# Fitting a minibinder to a LuxR-family regulator

The target was a two-component transcriptional regulator of the LuxR family, from Sphingobacteriaceae.

Target sequence: MLTKPIQIALVDDHRLFRSGIAALIDSFGGYNILFEAAHGQELIRSIDSGMVPDIILLDINMPVMDGISTAQWLRKYHPSIRIIILSMFEDAEKVLLMVRAGVKGYLLKDAEPDEFERALIKVSEGDLFYPDFVTRHLLNNFNIDKEAQVQLNPREIEFLRLTSTELTYKEIADTMNISVRTVDSFRDHLFEKLQIKSRVGLVLYSIKNKLIDL

Starting minibinder, 69 residues: MLTEREKAVLFMTEQGGEFEDPEEAVLRYLAEARRRRKAAEESGDKTEEELAKEMVLAGFRAVQELAAQ

Structure prediction before any mutation:
């Protein structure tokens, strides 16, 4: 039974947007705005002072320290903090950089209010929230040459679905009731079979081939 | 038909304010909506809480409209 509100930090140099998002989050219930920051330097100072949120909503185009640099710093020093990116526009290069930095969600600032709520729910549950434009840019940027006619058995499908979660490979092994060595073999086999070199590539394959439930 | 920005400005004008800056009007509108929602939640007034949530949504859409300019 969870009764504590999810702790949120908002990082955006645009006061109007920051205020609107704060008001929206307050209206959802179950969230607390732990602090707000206008730029990455303020965010870092707040975290260093002991104010550690569960989720950061982060604007990627901040003037003093850009959102990309801030996300990379968080990944390096506070990897347990989940990040949702806010962006005014689609930007294929920034999408790739942010996914590589391990962000858990991505929203356009013109998204509908219920999309903001869905993103918060998904990310607080440990899932990813990537809208269609994000997956489209990622798929275009990965060279998945042999997507087509590969047949996957039920165990391979189960493994692929689990790689799309926050579970480590050890946790996947526990879920599937197999050894970690066997999971490593599944992973390596699928890397070769699908001509994919990373876990992110496996997730993209699963999205493209509709192995992940909608 | 009034845009969400125009609704926010009208609301703040009716509260005795005169605002020439649409962004400040929307910021004040959002602050008032948050105050009303919090007060309604504390008093258990579900009708007022829902009205205040609608104000928040209108204010947020006004934020989005201003940013699109």
């Amino acid at each position: 039974m969870l009764t504590k509100p999810i702790q949120i930090a908002l990082v955006d140099d645009h006061r109007l947007f920051r205020s609107g998002i704060a008001a929206l989050i307050d209206s959802f219930g179950g969230y607390n705005i732990l602090f707000e920051a206008a730029h990455g330097q303020e965010l870092i100072r707040s975290i260093d002072s002991g104010m550690v949120p569960d989720i950061i909503l982060l604007d990627i185009n901040m003037p003093v320290m850009d959102g990309i640099s801030t996300a990379q710093w968080l990944r390096k020093y506070h990897p347990s903090i989940r990040i949702i990116i806010l962006s005014m526009f689609e930007d294929a290069e920034k999408v790739l950089l942010m996914v590589r930095a391990g962000v858990k969600g991505y929203l356009l600032k013109d998204a509908e209010p219920d999309e903001f709520e869905r993103a918060l729910i998904k990310v607080s549950e440990g899932d990813l929230f990537y809208p269609d434009f994000v997956t489209r840019h990622l798929l275009n940027n990965f060279n998945i040459d042999k997507e087509a006619q590969v047949q996957l058995n039920p165990r391979e499908i189960e493994f692929l679905r689990l790689t799309s979660t926050e579970l480590t490979y050890k946790e996947i092994a526990d879920t599937m009731n197999i050894s970690v060595r066997t999971v490593d073999s599944f992973r390596d086999h699928l890397f070769e079979k699908l001509q994919i070199k990373s876990r992110v590539g496996l997730v993209l394959y699963s999205i493209k081939n509709k192995l992940i439930d909608l | 038909m009034l845009t969400e920005r125009e609704k926010a400005v009208l609301f703040m004008t009716e509260q005795g304010g005169e605002f020439e800056d649409p962004e400040e009007a929307v910021l004040r509108y959002l602050a008032e909506a948050r105050r009303r929602r919090k007060a309604a939640e504390e008093s258990g007034d579900k009708t007022e809480e829902e009205l205040a949530k609608e104000m928040v949504l209108a204010g947020f859409r006004a934020v989005q409209e201003l940013a699109a300019q």

All structures and binding effects described here were computed, and none was measured in a laboratory.

## The site

The binder lay against a helical stretch of the target running from R15 to S27, and against the nearby residues from K109 to F116. In the middle, binder F60 rested on a hydrophobic patch made of the target's G20, I21, L24, P113 and F116. To one side, target L16 was surrounded by the binder's E23, V26 and L27 from helix 2, and V63 and L66 from helix 3.

The edges were more polar. Binder R34 formed a salt bridge with target D26, binder R61 formed another with target E112, and binder Q64 hydrogen-bonded to the target's backbone at K109 and A111.

## The central patch and target L16

Trial 1 combined R37Q, L57P, F60Y and A67E, and predicted binding deteriorated sharply relative to the starting design. The original residues had touched the target at S27, P113, the central patch and F17, respectively, but the variant could not be placed reliably. Proline tends to break helices, and the tyrosine and glutamate brought polar groups to greasy surfaces, so there were several suspects.

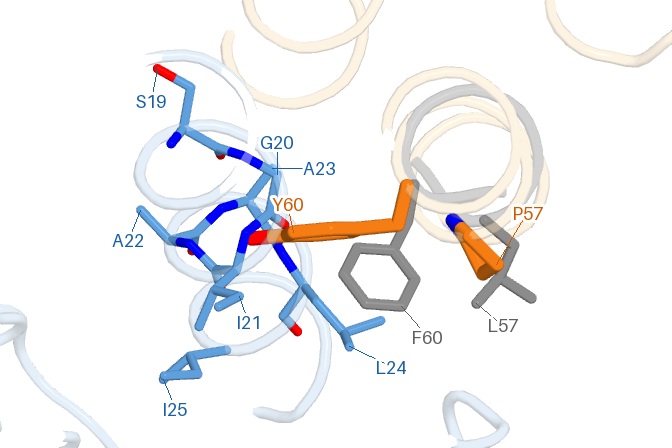
F60Y and L57P overlaid on the earlier pose near target G20, I21 and L24, with old side chains in gray, new ones in orange and target residues in blue. Throughout, dashed lines are the polar contacts of just the one model drawn; the text follows the consensus of the predictions, so the two can differ.

Trial 2, L66K, was predicted to be strongly affinity-reducing. The leucine, near the end of helix 3, had leaned on target L16, and with lysine no dependable pose emerged. A charged side chain was probably a poor replacement in the hydrophobic collar around L16.

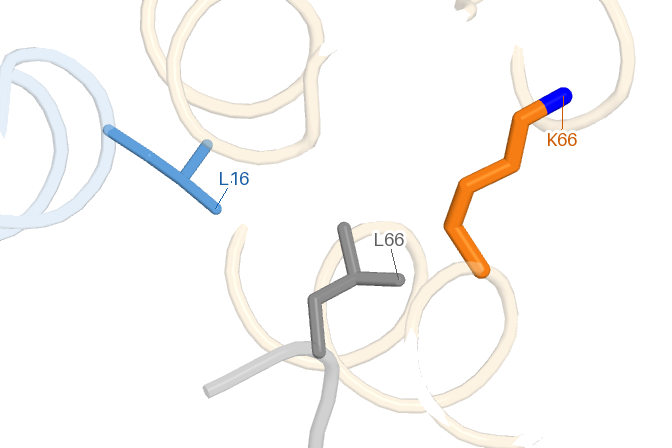
L66K overlaid on the earlier pose beside target L16.

## The rim at target A23, D26 and S27

Trial 3, V56Y, greatly destabilized the modelled complex. The valine in helix 3 had sat against target A23 and S27, whereas the tyrosine variant found no clear placement. The ring may have been too bulky to fit so close to the target's helix.

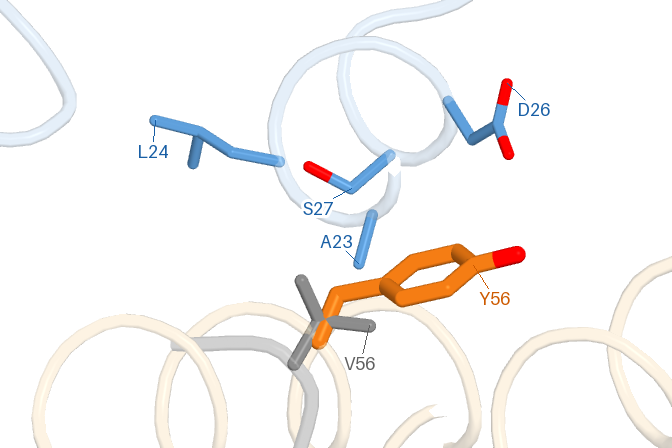
V56Y with target A23, L24, D26 and S27.

Carrying V56Q in trial 4, the binder was predicted to hold the target more strongly than the starting design did. Glutamine kept the contacts with target A23 and S27 and added a hydrogen bond to D26. Its slim chain and polar tip seemed to suit this boundary between nonpolar and charged surface. Elsewhere, binder L27 picked up target R15, while binder R34 lost its D26 salt bridge and its contacts with target A22 and A23. This variant became the running best.

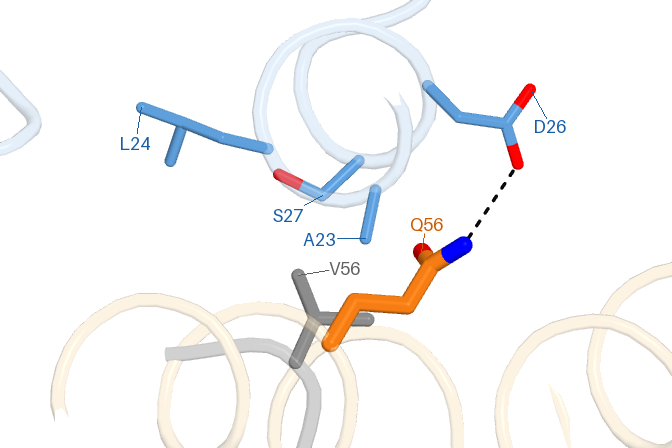
V56Q with target A23, L24, D26 and S27.

## Along the face of helix 3

Trial 5, V63S, brought a loss of predicted affinity. Valine had spanned target L16 and F17, but serine reached only L16. The smaller, polar side chain probably left F17 less well covered.

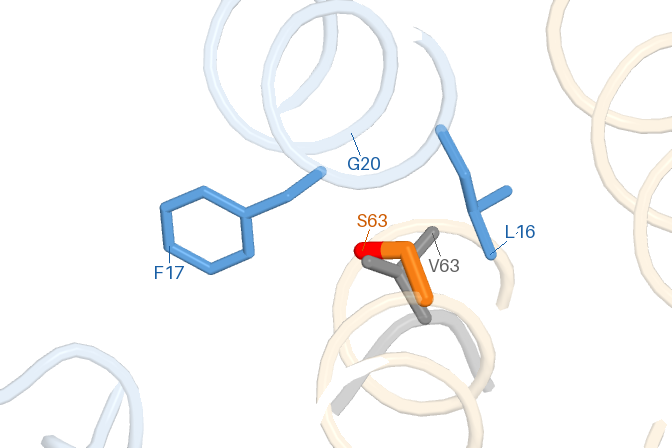
V63S with target L16, F17 and G20.

With F60L in trial 6, the computed interface was far worse than that of the running best. Phenylalanine had touched five residues of the central patch. The leucine variant adopted a different pose, with L60 against target Y130 instead. Being hydrophobic was apparently not enough here, and the broad aromatic ring may have been what anchored the binder.

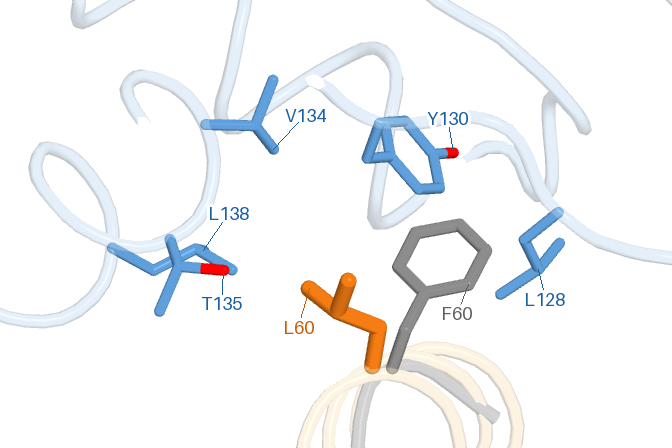
F60L, with the two designs overlaid, near target L128, Y130 and V134.

Trial 7 introduced K53H, and predicted binding fell steeply. The lysine had only grazed target S27, yet the histidine variant had no trustworthy pose. So faint a contact did not explain so large an effect.

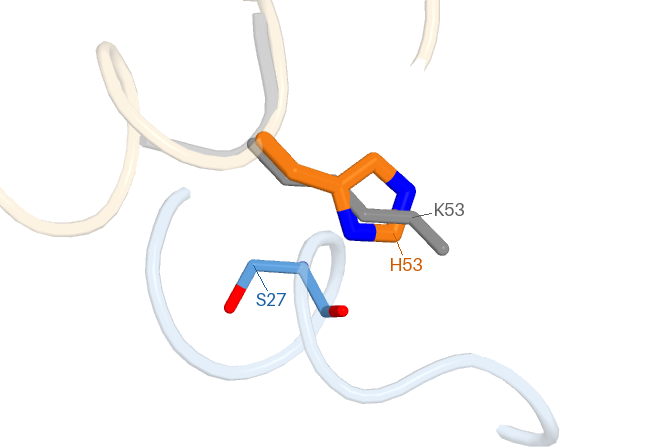
K53H beside target S27.

The trial 8 set, T13A, D21G, Q56V and F60I, was computed to reduce affinity severely, and the binder's position became uncertain. Binder T13, in helix 1, and D21, in a loop, had made no lasting contact with the target. The other two mutations removed the side chain that hydrogen-bonded to target D26 and the ring on the central patch. Both were plausible causes given trials 4 and 6, though this trial could not separate them.

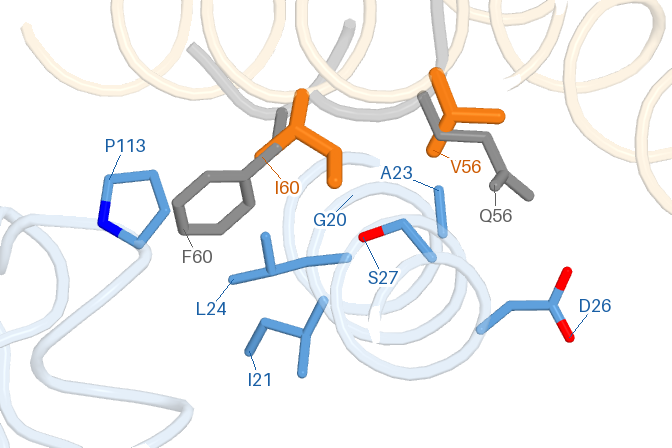
F60I and Q56V overlaid on the earlier pose near target G20, I21, D26 and S27.

## Helix 2 and the approach to target P113

Trial 9, L30V, markedly destabilized the predicted complex. In the running best, this helix 2 leucine lay over target S19 and G20, and with valine no convincing pose remained. Such small target residues leave a shallow surface that valine may have been too short to reach. Valine is also less comfortable in a helix.

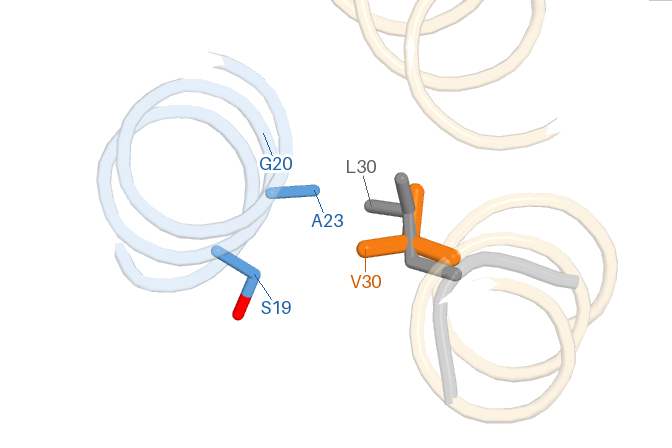
L30V with target S19, G20 and A23.

Carrying L57Q, F60E, R61Y and A67M in trial 10, the binder was expected to interact far more weakly than the running best, and it could not be positioned with confidence. Binder L57 and R61 had both touched target P113, while A67 had just brushed target M88. The set removed the arginine that paired with target E112 and put a charge where F60 had met the hydrophobic patch. Either could have been costly, but no single mutation could be blamed.

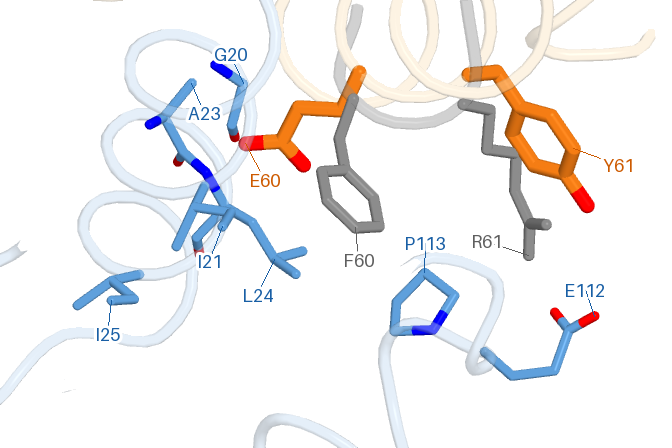
F60E and R61Y overlaid on the earlier pose near target I21, L24, E112 and P113.

Trial 11, L57V, gave a gain in predicted affinity. Valine touched target P113 just as leucine had, and neighbouring binder Q56 now packed against target D26 as well as hydrogen-bonding to it. The shorter side chain may have let helix 3 settle a little differently, although the contacts offered only a thin explanation. L57V joined V56Q in the running best.

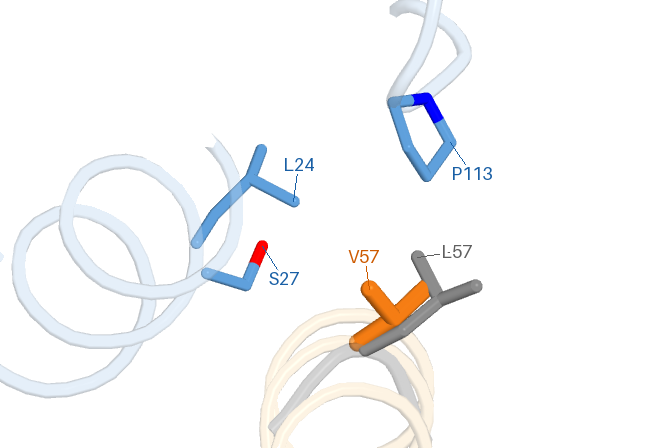
L57V, with the two designs overlaid, near target L24, S27 and P113.

## Around target L16 and F17

Trial 12 repeated V63S in this new background, and the modelled interface was worse than that of the running best. Serine again kept target L16 and gave up F17, and binder Q56 lost its extra packing on target D26. The repeat supported the idea that valine's hydrophobic bulk was useful here.

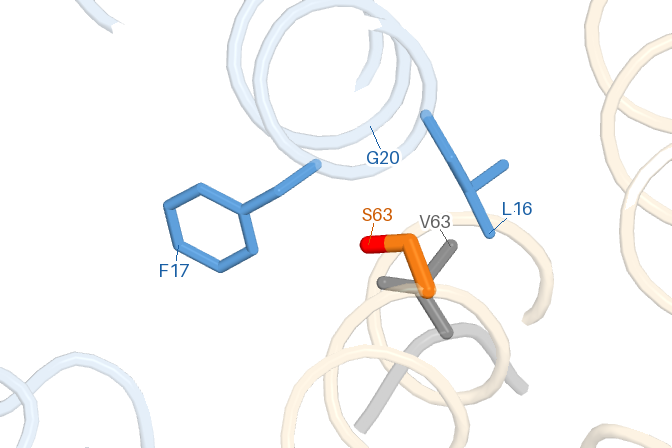
V63S beside target L16, F17 and G20.

Trial 13 combined T13K, P22A, V63S and A67L, and predicted binding improved. Binder positions 13 and 22 had no steady hold on the target before or after, and S63 once more lost target F17. At position 67, alanine had by now no consistent contact, whereas leucine reached target H14, F17, M88 and K109.

Because V63S alone had lowered predicted affinity twice, the gain probably came from the other mutations. A67L was the likeliest source, since it covered the F17 that serine had released, but it was never tested alone. All four mutations were carried into the running best.

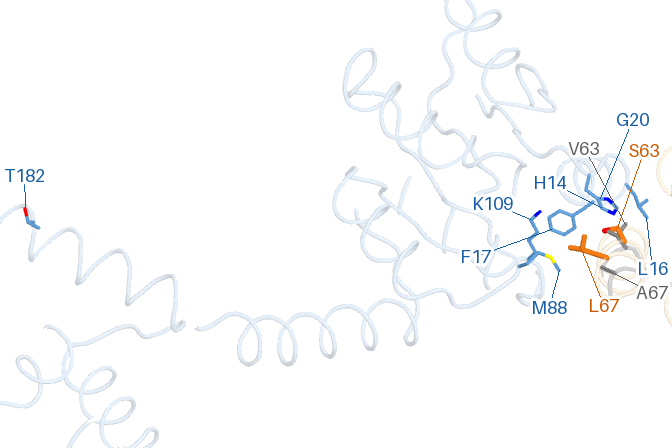
A67L and V63S with target H14, L16, F17, M88 and K109.

In trial 14, L27M, L30V, R61S and L67K together were predicted to cut affinity heavily, leaving no reliable pose. The replaced residues had contacted the target at L16, at S19 and G20, at E112 and P113, and around F17, respectively. L30V had already been very damaging alone and may have been sufficient. Losing the salt bridge and placing a lysine near target K109 could have added to the cost.

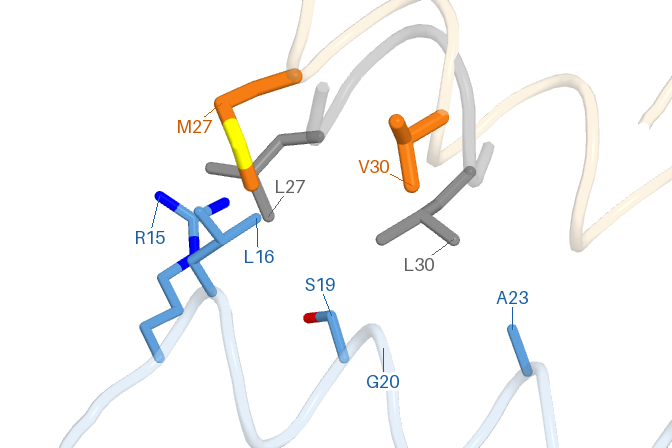
L30V and L27M overlaid on the earlier pose near target R15, L16, S19 and G20.

## The partners of target D26

Trial 15, Q56I, destabilized the computed complex. Isoleucine still touched target A23 and S27 but could not hydrogen-bond to D26. Binder R37, which in the running best held target D26 through a salt bridge and a bond to its backbone, lost both, and binder V57 came off target P113. Binder R34 regained its original contacts, including the D26 salt bridge, but that apparently did not compensate. As in trial 4, glutamine fared better than a branched hydrophobic residue.

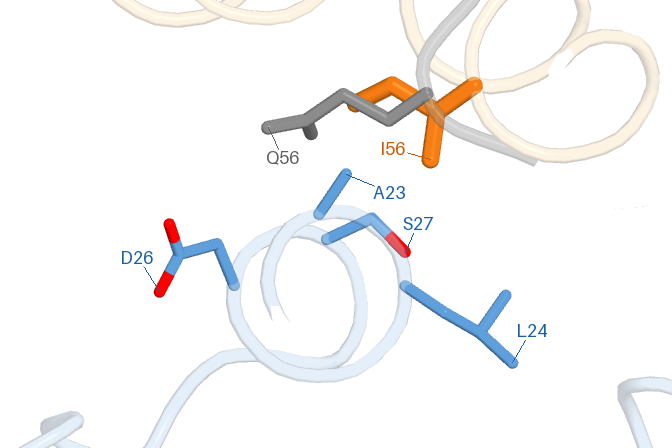
Q56I with target A23, L24, D26 and S27.

Carrying R34S in trial 16, the binder roughly matched the running best in predicted binding. Neither arginine nor serine made a steady contact from this helix 2 position. With binder Q56 and R37 engaging target D26, R34 seemed dispensable. The mutation was not kept.

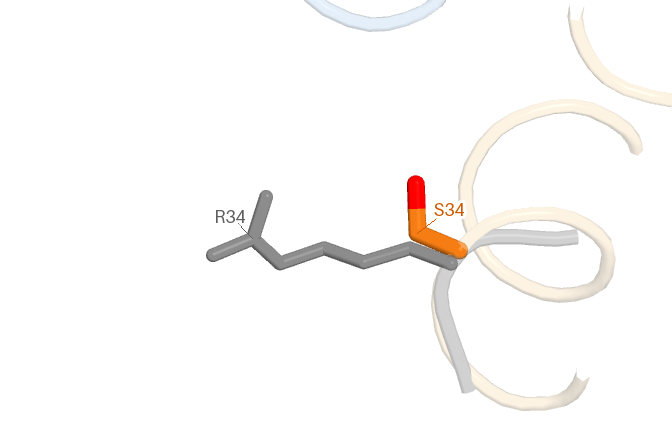
R34S, with no target residue close enough to be drawn.

## The whole interface

The best design overall came from trial 13 and carried T13K, P22A, V56Q, L57V, V63S and A67L. It was predicted to bind far better than the starting design, with a confidently modelled interface.

Final sequence: MLTEREKAVLFMKEQGGEFEDAEEAVLRYLAEARRRRKAAEESGDKTEEELAKEMQVAGFRASQELLAQ

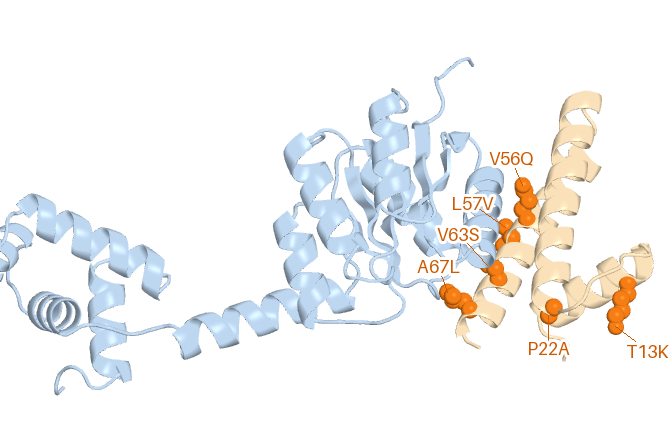
The final complex, with the target in pale blue, the binder in pale orange and side chains that differ from the start as orange spheres.

The predictions favored a hydrophobic core, with phenylalanine at binder position 60 on the central patch, leucine at 30 over target S19 and G20, and leucine at 66 against target L16. Valine was preferred to leucine at 57, beside target P113. Target F17 appeared to want hydrophobic cover, from valine at binder position 63 or, less certainly, leucine at 67.

At the rim, the predictions favored glutamine at binder position 56, hydrogen-bonded to target D26. Binder R37, R61 and Q64 supplied the other polar links, though their individual worth was not tested. The changes to avoid were replacing the ring at 60, shortening 30, putting a charge at 66, using tyrosine or a branched hydrophobic residue at 56, introducing serine at 63 on its own and, for unclear reasons, placing histidine at 53.